A lone tryptophan sits on a strand near the end of our target, a MoaD/ThiS family protein from Pseudomonadota, and against it lies an antibody Fv.

Here is the target: MKVTVKLFALLGRYLPAGALDNAAELDVDEGATPVEVIRRLNVPEAHCHLVLINGHFVPPGERGTVRLNGNDVLAIWPPVAGG

And here is our starting antibody: VH: EVQLQQSGAELVKPGASVKLSCTASGFDLKFQMMHWVKQRPEQGLEWIGRIITLVNDIKYDPKFQGKATITADTSSNTAYLQLSSLTSEDTAVYYCARFGYFGYWGQGTTLTVSS VL: DIVLTQSQKFMSTSVGDRVSVTCKASQNIGYVLAWYQQKPGQSPKALIYSATNRASGVPDRFTGSGSGTDFTLTISNVQSEDLAEYFCQQDYSDLVTFGGGTKLEIK

Folding the sequences together gives this model.
């Protein structure tokens, strides 16, 4: 399935080559979790402070169990979102 | 139930400033992106900017840089839009909005700038 | 900036008809497109998010389709209450933009 991942601030360094702005489209397994996507992109989990799925906040304890659906937008911010 | 309650209509003179408010209920503004949108009859919808208070991340459309200031107060669950150096071009309806799965728009605040 | 073009500013239809509102993006935005309905005198209401997903409480006669640069909102079995202006919106970039709108008239 396809999902869009948005990595903000310095997390943008973990996007695949050819990413536009701070976003990239990924092909992931059906029912993938945010933690699985974070790990696939080699983003340290400690740097994932704010996580939204389609604008909805996902608490840390749910990031390993909540499942993404096709066309979802996964947005991630680090603890300090400076320019 | 998600609700966005905006402040009442404003009638102001050119050159003044105004601060519009948007109080959220049914969710914690601290963890959500809040957007501001301007609407004029002939101009459609114009995105002003957004704030995410948890990470203190604020972004503006370049057209509103210097005109608009977006802030929030998590203790009152309220977002604010301040508009400065008002002109007739600022006469519009202003919306606060949440996008995505739980997308919801406030009722809008009519701002009239008249001499 | 990502420009969204709604080529038809006005459309006219009748109750029971099927109508399609189009939106073209100036670059590939994947599926990150939403549709909003604004009835006269009201604030916008979310219809579609992520190009194809109906927002909560939206009737099945509203269908979103497309990806990349070409998107369509289809209204089947048009009802008189569908008299509104329809806007597309992208949130792929961190600079949100809207289409110019399409006003739907019901004969």
């Amino acid at each position: 399935m396809k999902v869009t991942v948005k990595l903000f601030a310095l997390l943008g360094r973990y996007l695949p080559a050819g990413a536009l702005d701070n976003a990239a489209e990924l092909d992931v397994d059906e029912g993938a979790t945010p933690v699985e996507v974070i790990r696939r992109l080699n983003v340290p989990e400690a740097h994932c402070h704010l996580v939204l799925i389609n604008g909805h906040f996902v608490p840390p304890g749910e990031r390993g169990t909540v499942r993404l659906n096709g066309n979802d937008v996964l947005a991630i911010w680090p603890p300090v979102a400076g320019g | 139930e998600v609700q966005l309650q905006q402040s009442g209509a404003e009638l102001v003179k050119p050159g003044a400033s105004v601060k519009l408010s948007c109080t959220a209920s049914g969710f914690d503004l601290k963890f959500q992106m809040m957007h501001w949108v301007k609407q004029r009859p002939e101009q459609g919808l114009e995105w002003i900017g957004r704030i995410i208070t948890l990470v203190n991340d604020i972004k503006y459309d370049p057209k509103f840089q210097g005109k608009a200031t977006i802030t929030a107060d998590t203790s009152s669950n309220t977002a604010y839009l301040q508009l400065s150096s008002l002109t007739s071009e600022d006469t519009a309806v202003y919306y606060c909005a949440r996008f995505g799965y739980f997308g919801y728009w406030g009722q809008g605040t009519t701002l009239t700038v008249s001499s | 900036d990502i420009v969204l073009t709604q080529s038809q500013k006005f459309m006219s239809t009748s109750v029971g008809d099927r109508v399609s509102v189009t939106c073209k993006a100036s670059q590939n935005i994947g599926y990150v497109l939403a549709w909003y309905q604004q009835k006269p005198g009201q604030s916008p209401k979310a219809l579609i998010y992520s190009a194809t997903n109906r927002a909560s409480g939206v009737p099945d006669r509203f269908t979103g389709s497309g990806s990349g640069t070409d998107f369509t909102l289809t209204i089947s079995n048009v009802q008189s209450e569908d008299l509104a202006e329809y806007f597309c919106q992208q949130d792929y970039s961190d600079l949100v933009t809207f289409g110019g709108g399409t006003k739907l008239e019901i004969k």

All the structures and verdicts on binding are computed, and none is measured. Numbering runs sequentially along each chain, and residues without a heavy-chain or light-chain label belong to the target.

That tryptophan is W77. The heavy chain covers it, along with L50, H56 and F57, while the light chain spans T4, K6, L20 and N71. We compare each mutant with the working design, the best so far, and keep only improvements.

Following light-chain Y31R and D94I, in CDR-L1 and CDR-L3, the target is predicted to be bound less well. The arginine gives up the tyrosine's contact with N71, and the isoleucine meets P59 instead of F8. The antibody adopts a different pose, and we cannot blame either substitution alone.

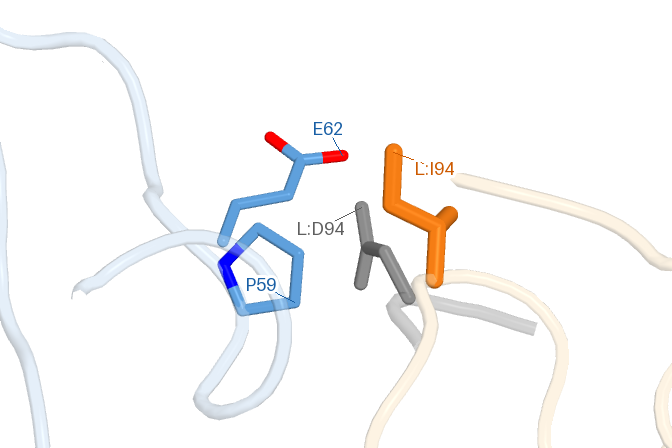
Light-chain D94I near P59 and E62, with the old binder laid onto the new pose, the old side chain gray, the new one orange and target residues blue. These views use one predicted model apiece and draw its polar contacts as dashes; the text goes by what most predictions agree on, which may be fewer bonds.

The heavy-chain V55Y substitution, in CDR-H2, compromises predicted affinity. Valine rests against L50, W77 and A81. Tyrosine adds hydrogen bonds to H49 and the backbone of L50 and P78, but heavy-chain D57 loses its bond to W77. The bulky ring probably gains contacts at its neighbours' expense.

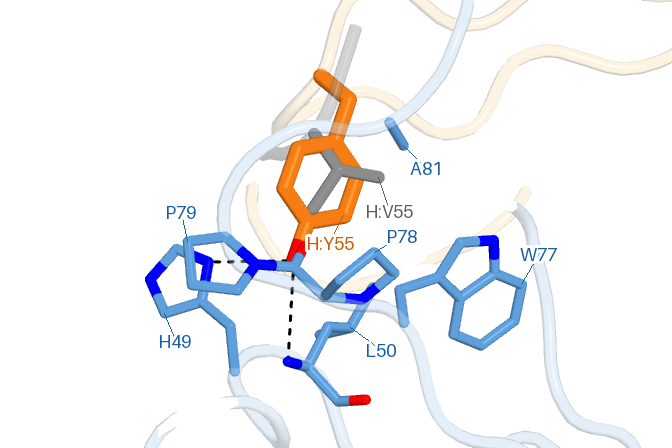
Heavy-chain V55Y among H49, L50, W77, P78, P79 and A81.

With light-chain D91E, in CDR-L3, predicted affinity holds steady. The backbone hydrogen bond to K6 survives while the salt bridge disappears, suggesting that this charge pair is dispensable. We keep the aspartate.

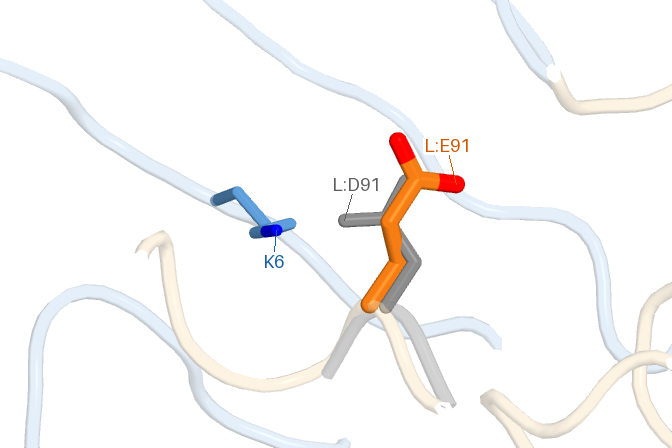
Light-chain D91E beside K6.

Introducing heavy-chain G100P with light-chain N28L and S93G lowers predicted binding sharply. The original residues, in CDR-H3, CDR-L1 and CDR-L3, at most graze the target, and the mutant has no reliable pose. Proline restricts a backbone and glycine loosens it, so loop shape may be the cause.

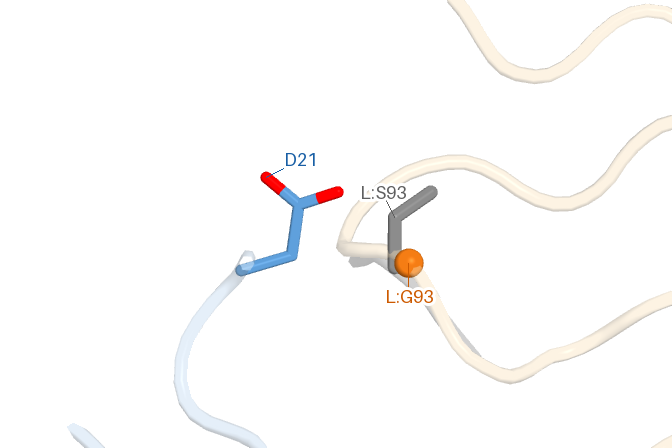
Light-chain S93G beside D21.

Following heavy-chain G100Y, the target is expected to be bound better. Glycine only brushes N54, whereas tyrosine lies against N54, G55 and V73, apparently filling unused space. Heavy-chain Y101 loses a backbone hydrogen bond to N54, but light-chain T52 gains a hydrogen bond to N71. This becomes the working design.

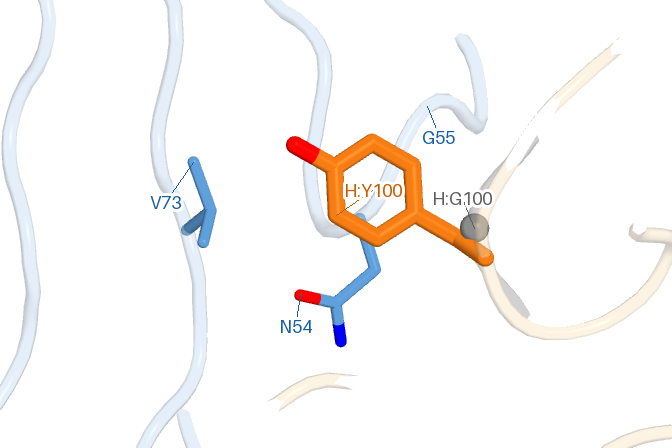
Heavy-chain G100Y with N54, G55 and V73.

Heavy-chain L54Y, in CDR-H2, together with light-chain D91Q compromises modelled affinity. The tyrosine touches H49 and L50, just as leucine does, and the glutamine keeps only the backbone bond to K6. Since glutamate also loses the salt bridge, at no apparent cost, that loss alone is a doubtful explanation. Heavy-chain contacts with G55 disappear too.

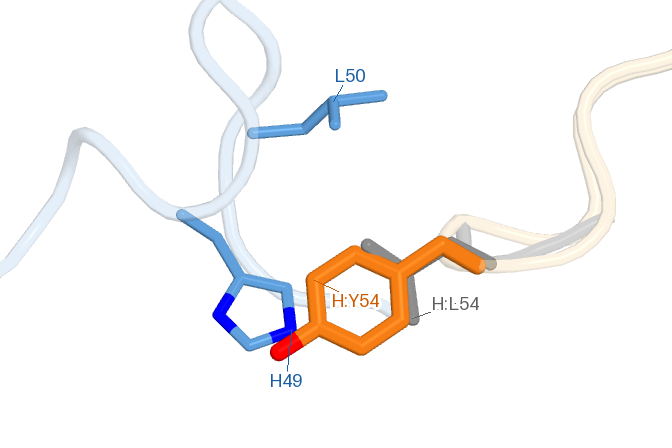
Heavy-chain L54Y against H49 and L50.

With heavy-chain Q32N and Y100G and light-chain S93I, predicted affinity falls. In CDR-H1, the shorter asparagine loses glutamine's hydrogen bond to the G55 backbone. The isoleucine adds L20 to serine's contact with D21, but glycine surrenders the tyrosine's packing, plausibly undoing our earlier gain.

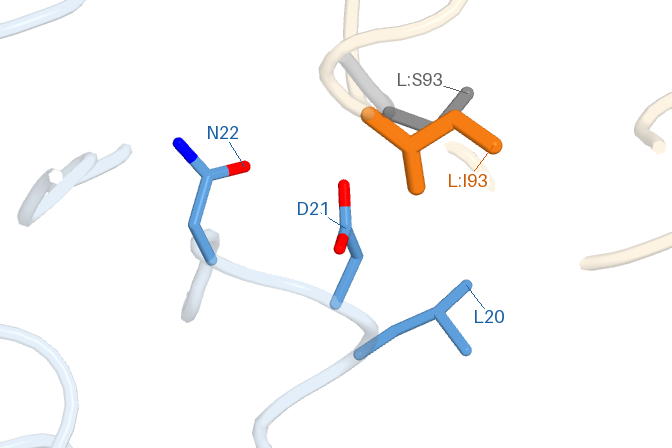
Light-chain S93I near L20, D21 and N22.

Introducing heavy-chain Y100F lowers predicted binding. The ring still meets N54 and V73 but leaves G55, and heavy-chain Q32 loses its bond there. Only a hydroxyl has gone, so I infer that it helps seat the ring beside this polar loop.

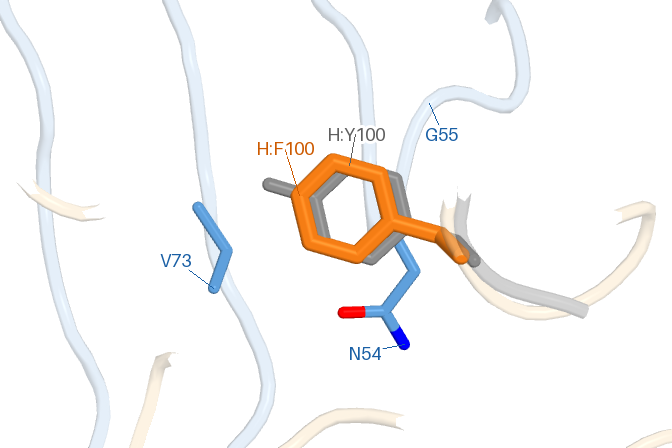
Heavy-chain Y100F with N54, G55 and V73.

Following heavy-chain V55M and light-chain D94Q, the target is predicted to be bound more weakly. Methionine keeps valine's contacts and adds H49, but heavy-chain I52 and D57 lose packing on L50 and W77 respectively, again suggesting crowding. The glutamine touches D21 and N22 without the backbone hydrogen bond that aspartate makes to D21 in the working design.

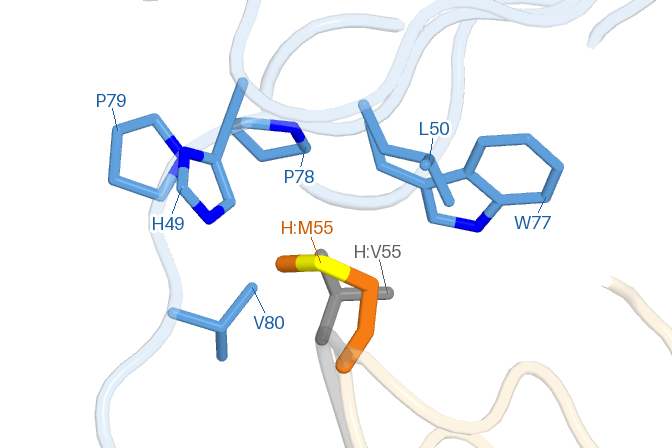
Heavy-chain V55M among H49, L50, W77, P78, P79 and V80.

Pairing heavy-chain F102G with light-chain Y31S severely compromises computed affinity. Serine still touches N71, but glycine leaves nothing to replace the CDR-H3 ring against H56, and heavy-chain Y100 slips off V73. The missing phenylalanine is my suspect, although two aromatics go at once.

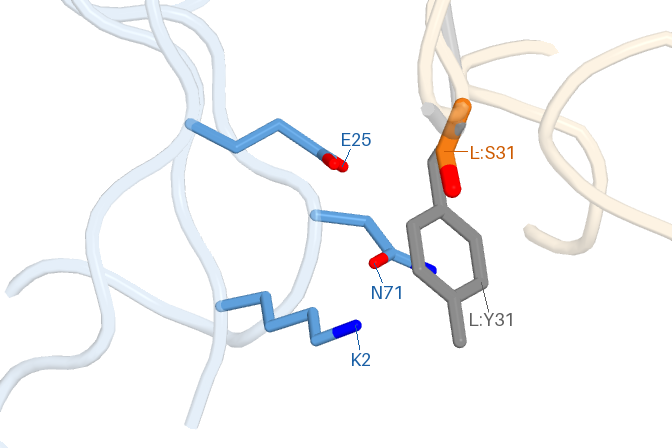
Light-chain Y31S near K2, E25 and N71.

With heavy-chain Y100R, predicted affinity falls steeply. The packing on N54, G55 and V73 gives way to a model with no dependable pose. A flexible, charged chain probably makes a poor replacement for a flat ring beside V73.

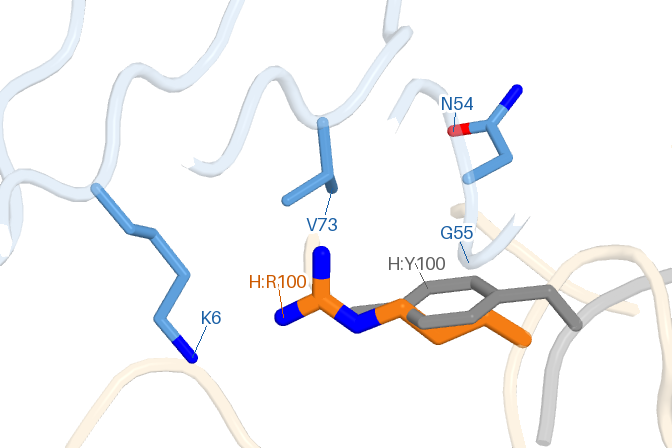
Heavy-chain Y100R laid onto the earlier pose, with K6, N54, G55 and V73.

Introducing heavy-chain F31W and Y100V with light-chain L95R greatly lowers predicted binding. The CDR-H1 tryptophan meets F57 as phenylalanine does, and the CDR-L3 arginine loses leucine's faint touch on D21. Valine reaches only N54, which fits a need for tyrosine's reach, though all three substitutions may contribute.

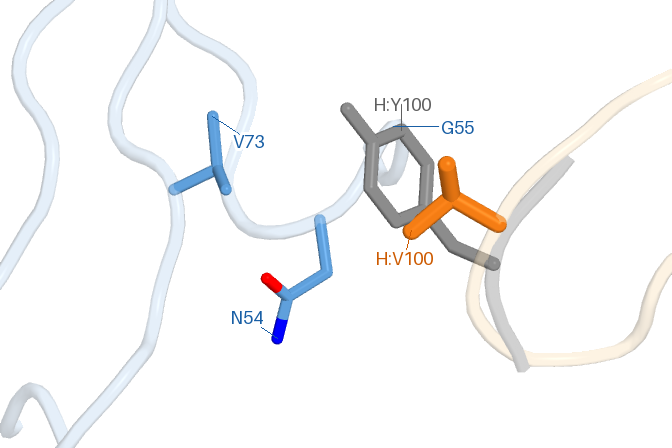
Heavy-chain Y100V with N54, G55 and V73.

Following heavy-chain V55F, D57W and F102L, the target is expected to be bound far less well. No trustworthy pose emerges. The original residues cover L50, W77 and H56, and the aspartate hydrogen-bonds to W77. Two large rings may overfill that corner, while tryptophan cannot accept the bond as aspartate does.

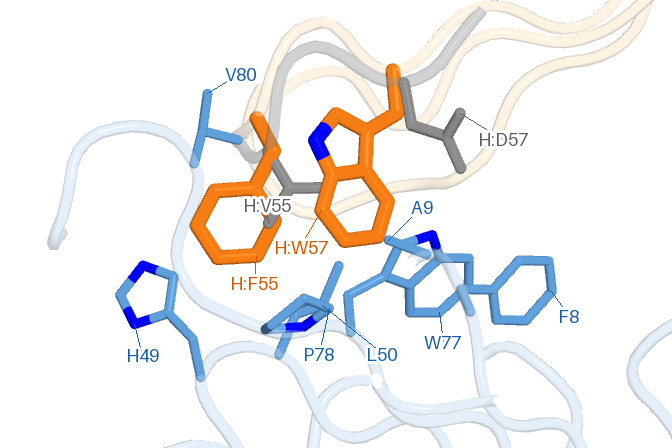
Heavy-chain D57W and V55F laid onto the earlier pose, with F8, A9, H49, L50, W77, P78 and V80.

The heavy-chain Y101L substitution, in CDR-H3, compromises predicted affinity. Tyrosine only skims H56, leucine only skims N54, and heavy-chain Q32 loses its bond to G55. These modest changes do not clearly explain the result.

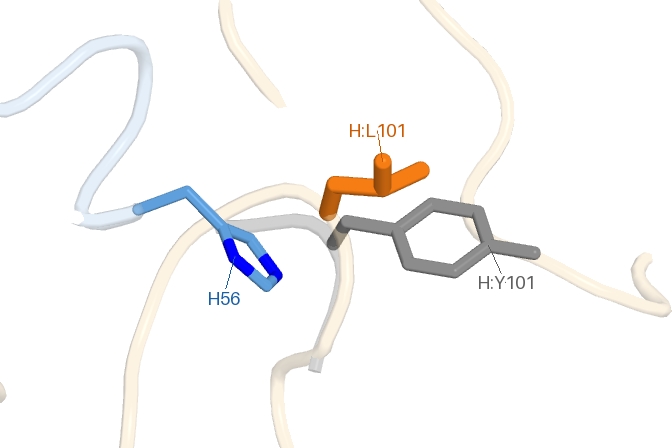
Heavy-chain Y101L near H56.

With heavy-chain D57M and light-chain Y92F and D94W, modelled affinity drops a long way. The aspartates hydrogen-bond to W77 and D21, and the CDR-L3 tyrosine covers T4, L20 and A23. The mutant has no convincing pose, perhaps because both acids become hydrophobic, but we cannot separate the three effects.

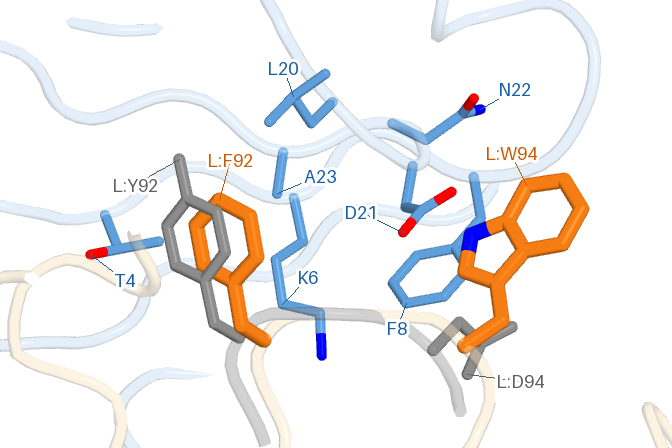
Light-chain Y92F and D94W with T4, K6, F8, L20, D21, N22 and A23.

Introducing heavy-chain I52E and light-chain Y92N lowers predicted binding drastically. Again the pose is unresolved. The CDR-H2 isoleucine lies against L50 and W77, and the tyrosine against T4, L20 and A23. Putting a charge on one largely hydrophobic patch and a small amide on the other probably suits neither.

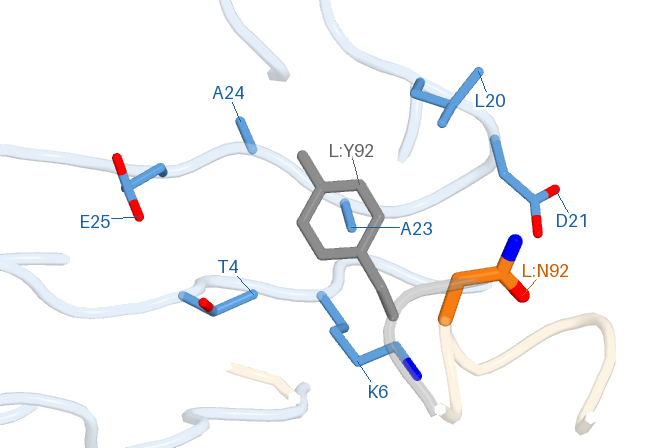
Light-chain Y92N laid onto the earlier pose, with T4, K6, L20, D21, A23, A24 and E25.

Following heavy-chain M33L and Y101E, the target is predicted to be bound better. In CDR-H1, branched leucine keeps methionine's contact with W77 and adds L52, while the glutamate makes no lasting contact. Better packing is a plausible reason, though neither substitution is tested alone. Heavy-chain Q32 loses its bond to G55 here too, so that bond appears inessential. Both substitutions join the working design.

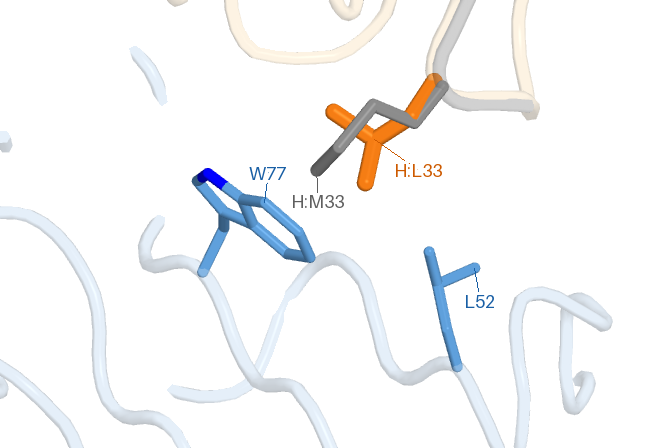
Heavy-chain M33L against L52 and W77.

The light-chain combination S50T, Y92F and S93T boosts predicted affinity. In CDR-L2, threonine packs against N71 where serine hydrogen-bonds to its backbone. Phenylalanine keeps the contacts with T4, L20 and A23, so the hydroxyl seems unnecessary here. Light-chain T93 settles against L20 and D21, and light-chain Y31 gains K2. The credit belongs to the group, and we keep all three.

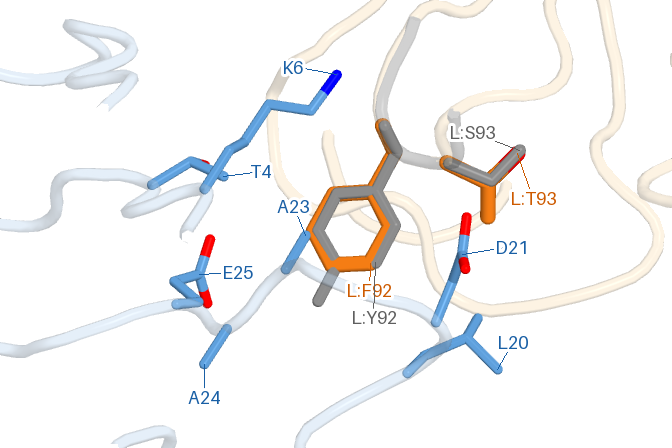
Light-chain Y92F and S93T with T4, K6, L20, D21, A23, A24 and E25.

That mutant is our best overall, with a confidently modelled interface and predicted binding far better than at the start. It carries heavy-chain M33L, G100Y and Y101E, and light-chain S50T, Y92F and S93T.

Here is its sequence: VH: EVQLQQSGAELVKPGASVKLSCTASGFDLKFQLMHWVKQRPEQGLEWIGRIITLVNDIKYDPKFQGKATITADTSSNTAYLQLSSLTSEDTAVYYCARFYEFGYWGQGTTLTVSS VL: DIVLTQSQKFMSTSVGDRVSVTCKASQNIGYVLAWYQQKPGQSPKALIYTATNRASGVPDRFTGSGSGTDFTLTISNVQSEDLAEYFCQQDFTDLVTFGGGTKLEIK

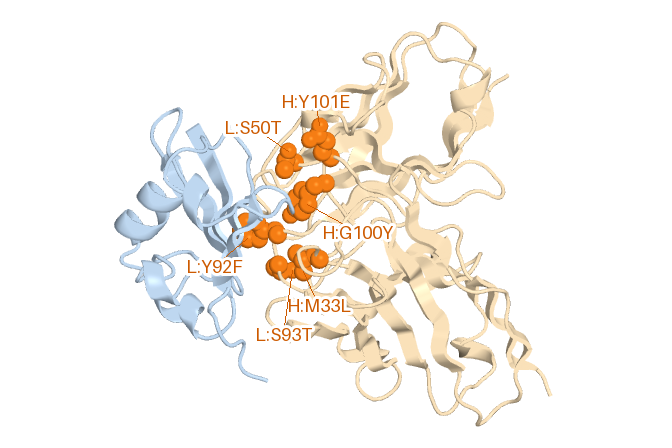
The whole final complex, with the target pale blue, the binder pale orange and side chains that differ from the start as orange spheres.

So what does this target want? Most clearly, the predictions favor tyrosine at heavy-chain 100, across N54, G55 and V73. Around L50, L52 and W77 they favor aliphatic side chains at heavy-chain 33, 52, 54 and 55, with aspartate at heavy-chain 57 bonding to W77. They also favor aromatic rings at heavy-chain 102 against H56, light-chain 31 against N71 and light-chain 92 over T4, L20 and A23. The best model adds threonines at light-chain 50 and 93 and keeps aspartate at light-chain 94, while light-chain 91 accepts either acid.

The predictions discourage extra bulk at heavy-chain 55, replacing the tyrosine at heavy-chain 100, and combinations that strip away those rings or put charge on the hydrophobic patch. More contacts at one position are no assurance of better predicted binding, so watch what its neighbours lose.